Interviewer: What chemical problem does this site pose?

Designer: The target, small ribosomal subunit protein cS23 from Corallinoideae, mixes aromatic and aliphatic side chains with charged groups and amides. A binder has to cover the greasy patches while finding partners for polar groups that lose their water. Every structure and outcome here is computed, not measured, and real binding may differ.

Interviewer: The target sequence is: MKKFTFKILWLENNVALAIDHVVDHGYSPLTSYFFWPRNDAWVQIKTELDSKPWISENDKIDLLNKATAIINYWQENGKEKSILKAQNKFPEFIFCGNN

The starting minibinder, our first parent, is: MEKLLKEIEELKKKLKKYKGINISVVFVEADYYGGPTYELVLYLDNKDDDEIDIQSTYFFSSEKEKIKALKKVKKELIKALKLVKKIVKKNQ

Predicted complex (target, then binder):
């Protein structure tokens, strides 16, 4: 059972990432949204995860690797790609936003 | 509701006329705490001017709360427009 998931805002000039905790009947927000490239969202995520000692090192590494993958994909394809293509690439994440 | 949404869209259009403005107002369907819940996310910055930087999230689960969140976004956009106008005038 997955413990965590990303919620992704797929925006024209930014991608925003938030992490939710998966619970029995839905989600609980773990972090706020961090916006790339306006801010270094990867560092912000790392700092947030480091502040929560109950998150295992393995889960933290997995989440940071996924954040890297999402940011790289958005940066390589952000202007022209649809949110649908991003959903197909990362079907395990929750995507919100236009186009 | 429709009047408020139109006012927000008009404010977004006014702000977009200024150089370097990035603005998004997004409704997010969130299944928080096992119920139908939503977020209204406001993101507004200017890549050329760090004084313009707003990142706000308003949580809502009812129509009444949605209206309240939209009114808050409207207030923030009005303040942002005044700030942008002041900055442009200062730089002339």

What happens with D31M, Y32I, G34S and V41Q?

Designer: The variant is predicted to bind more weakly. In the parent's loop, Asp31 and Gly34 make backbone hydrogen bonds with target Tyr27 and His25, while Tyr32 bonds to target Lys7 and Asp20. Isoleucine lacks the hydroxyl for that job, but with no reliable pose for the variant, blame cannot be assigned.

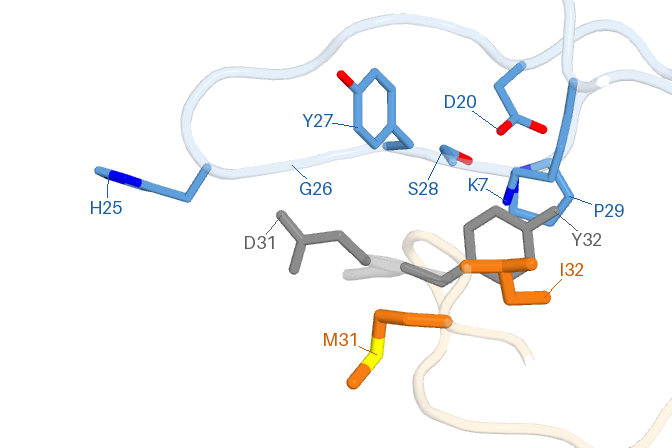
Y32I and D31M, laid onto the parent's pose, with old side chains gray, new ones orange, and target residues including Lys7, Asp20 and Tyr27 blue. Dashes in these pictures mark polar contacts in a single prediction; the description keeps to bonds found in a majority of the models.

Interviewer: And V26E, A30K, D50A and Q55E?

Designer: They are expected to reduce affinity. The parent's Asp50 forms a salt bridge with target Arg38, which alanine cannot keep. Binder Gln55 rests against target Phe35, where a charge may be unwelcome. The new arrangement is uncertain.

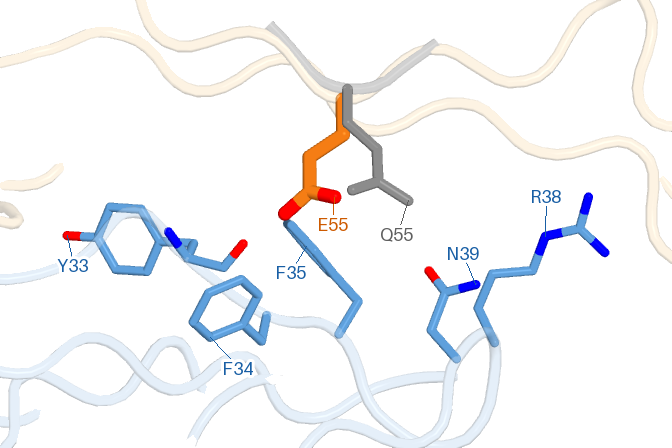
Q55E, laid onto the parent's pose, near target Phe35, Arg38 and Asn39.

Interviewer: What about D31Y, V41S, Y43Q and D50Q?

Designer: This is expected to be a far weaker binder, with no dependable pose. On the parent's second strand, Val41 covers target Leu9 and Tyr33, and Tyr43 lies against target Asn14, Phe35 and Arg38. Smaller, polar replacements plausibly uncover that patch, and binder position 50 loses its charge too.

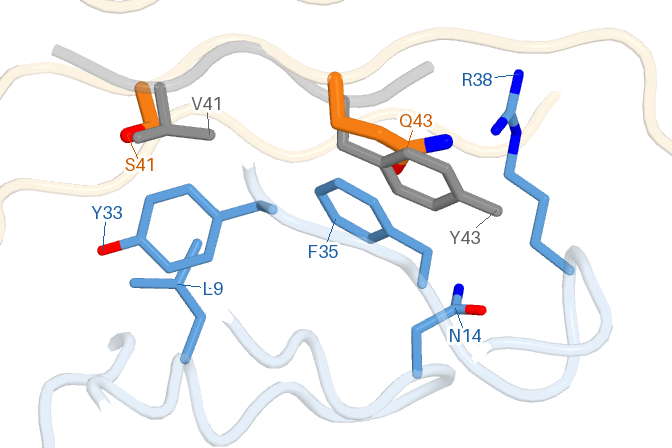
Y43Q and V41S with target Leu9, Asn14, Tyr33, Phe35 and Arg38.

Interviewer: How do N22S, E29F, Y38F and D49G fare?

Designer: The design is predicted to bind worse. Of these binder residues, only Asn22 has a steady partner, hydrogen bonding to target Asn13. Serine may be too short to reach, though the variant's placement is too uncertain to tell.

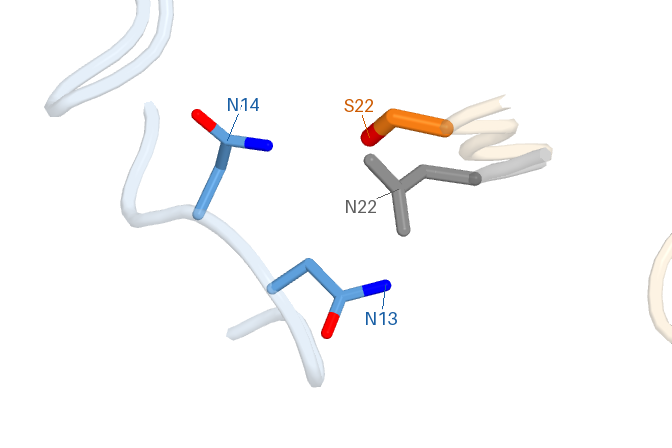
N22S beside target Asn13 and Asn14.

Interviewer: What do A30Q and D31V do?

Designer: Weaker binding is predicted, without a clear pose. Binder Ala30 only grazes target Lys7, and Asp31 pairs its backbone with target Tyr27. Branched valine might distort that pairing, but either edit could be responsible.

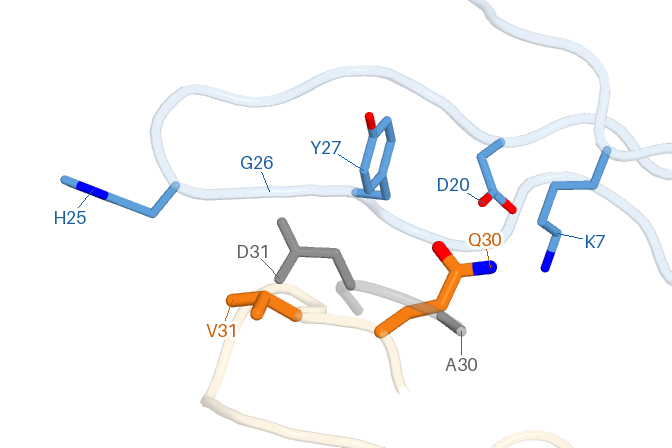
D31V and A30Q near target Lys7, Asp20 and Tyr27.

Interviewer: And D53Q?

Designer: It is predicted to bind more tightly and becomes the parent. On the binder's third strand, Asp53 forms a salt bridge with target Arg38; glutamine instead lies along that arginine and hydrogen bonds to target Asn39. Binder Asn46 and Asp49 gain backbone hydrogen bonds to Arg38, and binder Gln55 bonds to the backbone of target Tyr33, although binder Tyr32 loses its bond to target Asp20. With binder Asp45 and Asp50 already near the arginine, an amide may be more useful than another acid.

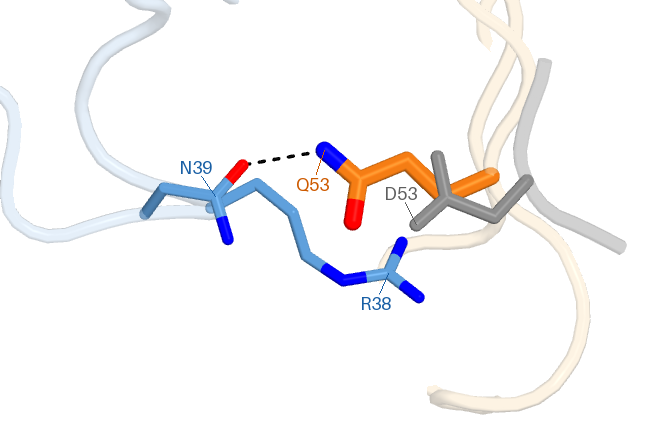
D53Q with target Arg38 and Asn39.

Interviewer: What follows from E39Q and N46D?

Designer: They are expected to reduce affinity sharply, leaving the pose unresolved. Binder Glu39 pairs with the charge of target Lys7 and hydrogen bonds to target Tyr33. Neutral glutamine forfeits the salt bridge, a likely cost, though the new acid at binder position 46 could also contribute.

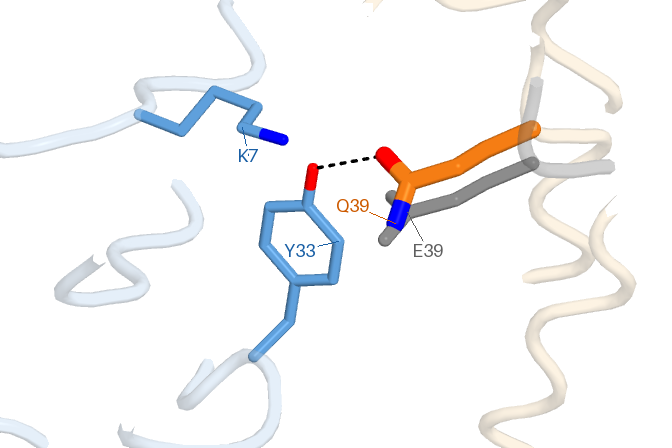
E39Q with target Lys7 and Tyr33.

Interviewer: How about F27Y and A30H?

Designer: That variant is predicted to bind worse. On the binder's first strand, the new Tyr27 just brushes target Cys96, and His30 presses against target Lys7 more than alanine does. Hydrogen bonds elsewhere come and go, and binder Asp50 loses its salt bridge to target Arg38, which may outweigh the gains.

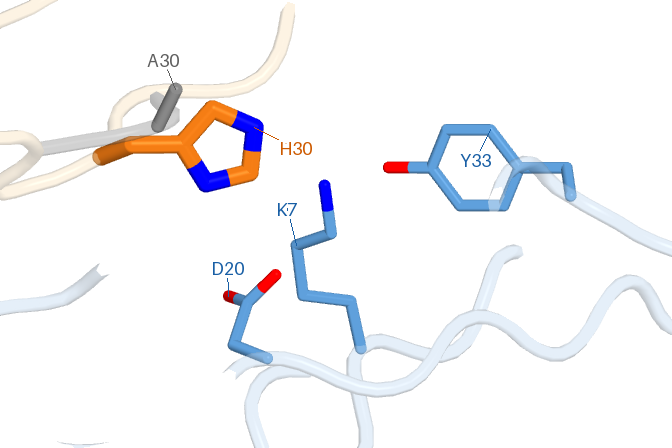
A30H near target Lys7, Asp20 and Tyr33.

Interviewer: And the trial with S24A, V28S, E29G and D45E?

Designer: A much weaker binder is expected, with no trustworthy pose. The parent's Ser24 and Val28 sit against target Leu11 and Cys96, and its Asp45 pairs with target Arg38. Lost packing, a strand loosened by glycine or an overlong acid could each matter.

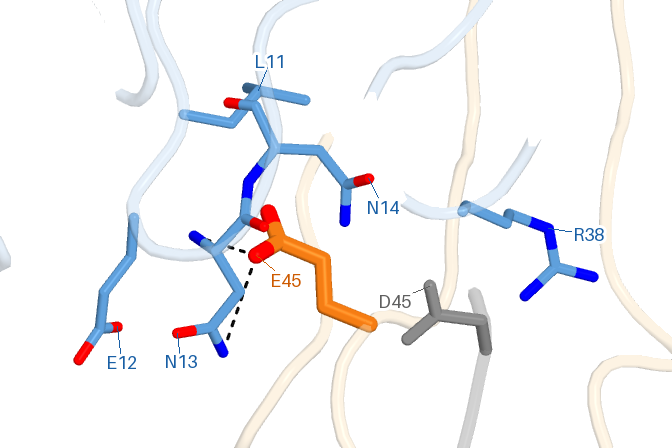
D45E near target Leu11, Asn14 and Arg38.

Interviewer: What comes of D49S and I52V?

Designer: The design is predicted to bind far more weakly. Both parent residues hydrogen bond to target Arg38 through their backbones, which the replacements could in principle still do. The variant has no settled pose, and the contacts don't explain the drop.

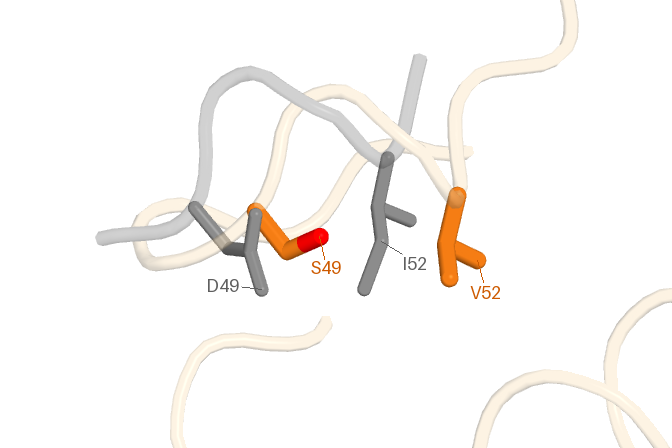
D49S and I52V, with no target residue close enough to be drawn.

Interviewer: What about E39R and I52L?

Designer: Much worse binding is predicted, and the placement is uncertain. Arginine puts a positive charge where binder Glu39 meets target Lys7, so repulsion is a reasonable inference. The edit at binder Ile52, whose backbone bonds to target Arg38, may share the blame.

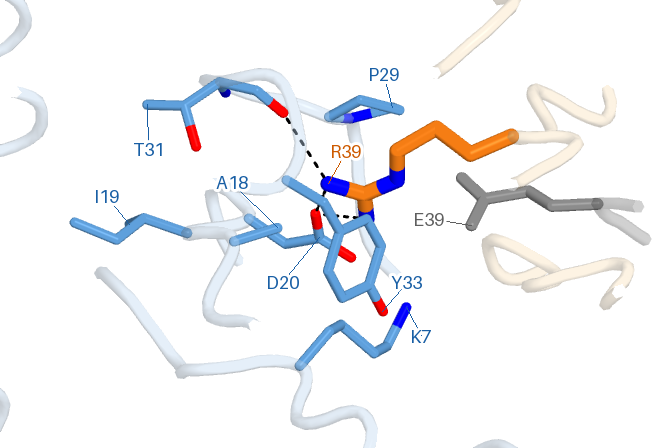
E39R near target Lys7, Asp20 and Tyr33.

Interviewer: How do N46F, K47E, Q55N and S56V fare?

Designer: They are expected to enhance affinity, and all pass into the parent. Binder Phe46 keeps the backbone bond to target Arg38, and Glu47 now skims that arginine, perhaps a better charge match than lysine. The binder's shorter Asn55 still engages target Phe35 and the backbone of target Tyr33, while Val56 finds no steady partner. Binder Asp49 and Asp50 lose backbone bonds to Arg38, so the contacts give no clear explanation.

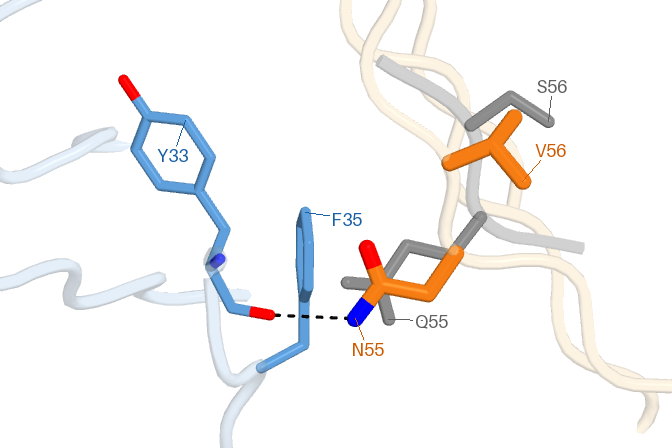
Q55N and S56V with target Tyr33 and Phe35.

Interviewer: And N22K?

Designer: It is predicted to bind far worse. In this parent, Asn22 hydrogen bonds to target Asn14, whereas lysine merely leans on target Asn13. Binder Phe46 also loses its backbone bond to target Arg38. This asparagine-rich loop seems to suit a compact amide better than a long, charged chain.

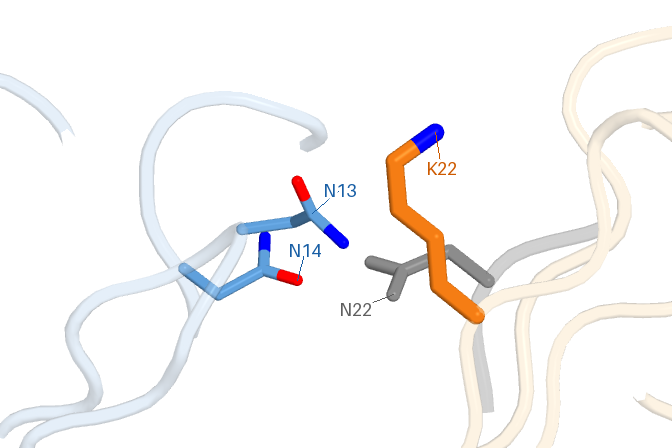
N22K beside target Asn13 and Asn14.

Interviewer: What do E47K and N55Q do?

Designer: These reversions are expected to reduce affinity greatly. Binder Lys47 has no steady contact, and Gln55 stays on target Phe35 but lacks the bond to the backbone of target Tyr33. Despite added packing elsewhere, binder Phe46 loses its bond to target Arg38. Glu47, Asn55 or both apparently matter in this parent.

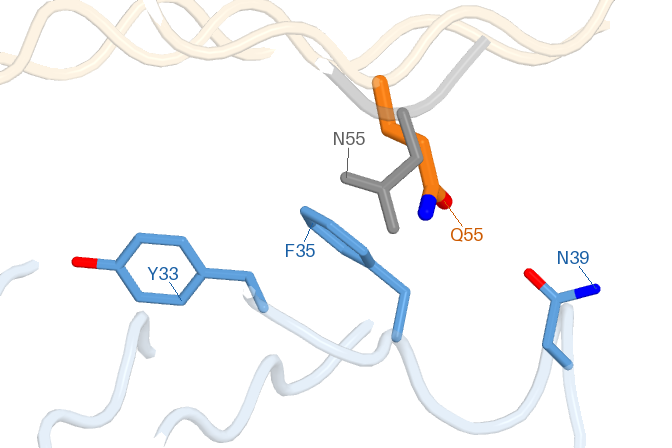
N55Q near target Tyr33, Phe35 and Asn39.

Interviewer: How about V41R?

Designer: It is expected to be a far weaker binder. The parent's Val41 nestles among target Leu9, Tyr33 and Phe35. No reliable pose emerges with arginine, probably because this hydrophobic patch cannot accommodate its bulk and charge.

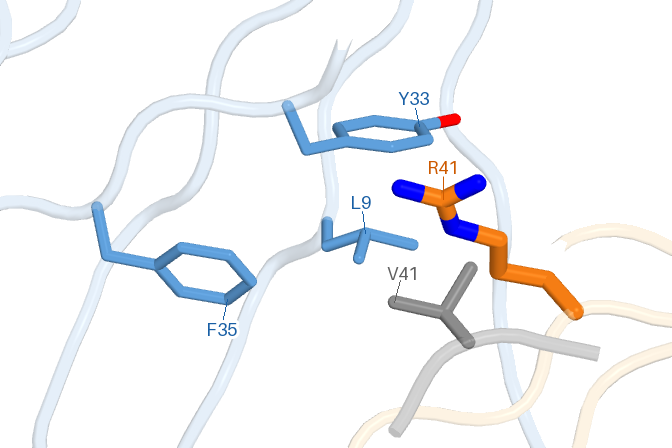
V41R with target Leu9, Tyr33 and Phe35.

Interviewer: And A30M with F60Y?

Designer: The variant is predicted to bind better, and both edits are kept. Where binder Ala30 hardly reaches target Lys7, methionine fits against target Lys7, Tyr27 and Ile94. Binder Val26 and Val28 gain contact with target Gly97, and binder Phe27 pairs its backbone with target Asn98, although the binder's loop loses bonds to target His25 and Ser28. Flexible, nonpolar methionine plausibly fills a gap. Binder position 60 has no steady contact either way, but neither edit is isolated.

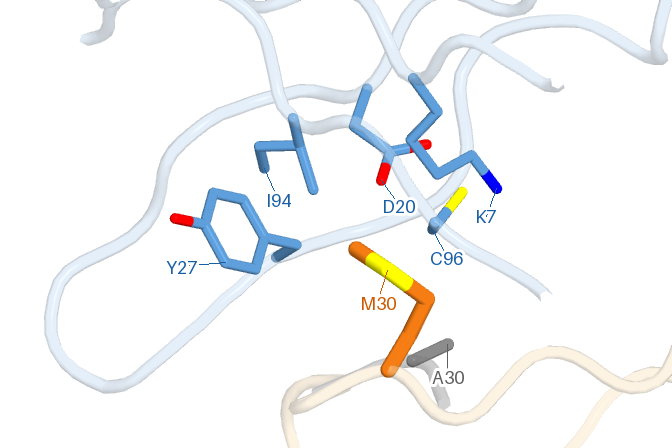
A30M near target Lys7, Tyr27 and Ile94.

Interviewer: Which design is best overall?

Designer: That one, carrying A30M, N46F, K47E, D53Q, Q55N, S56V and F60Y. It is predicted to bind far more tightly than the start, with a confidently modelled interface.

Its sequence is: MEKLLKEIEELKKKLKKYKGINISVVFVEMDYYGGPTYELVLYLDFEDDDEIQINVTYFYSSEKEKIKALKKVKKELIKALKLVKKIVKKNQ

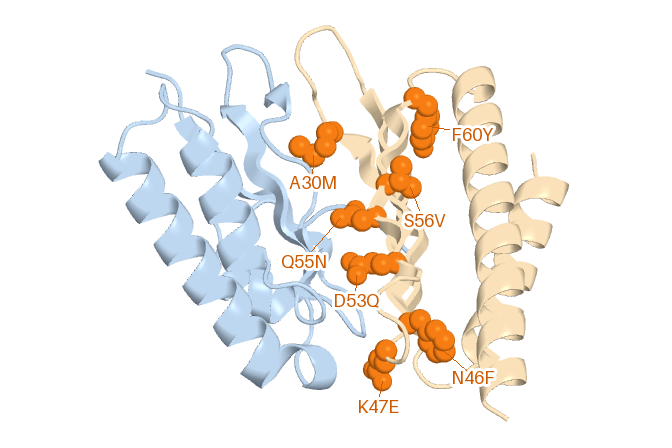
The whole final complex, with the target pale blue, the binder pale orange and side chains that differ from the start as orange spheres.

Interviewer: So what does this target want from a binder?

Designer: The predictions favor nonpolar cover with polar partners around it. Binder Val41 and Tyr43 cover the patch around target Phe35, while Val26, Val28 and Met30 meet the target's C-terminal stretch. Backbone pairing holds target Tyr27 and Asn98. Acids suit binder positions 39 and 50, facing target Lys7 and Arg38. Neutral amides are favored at binder Asn22, Gln53 and Asn55, reaching the target's asparagines and backbone.

The clearest things to avoid are arginine at binder position 41 and lysine at 22. Combined edits also suggest, less firmly, preserving the charge of binder Glu39, the loop around Asp31 and Tyr32, and Ile52, even where a replacement looks conservative.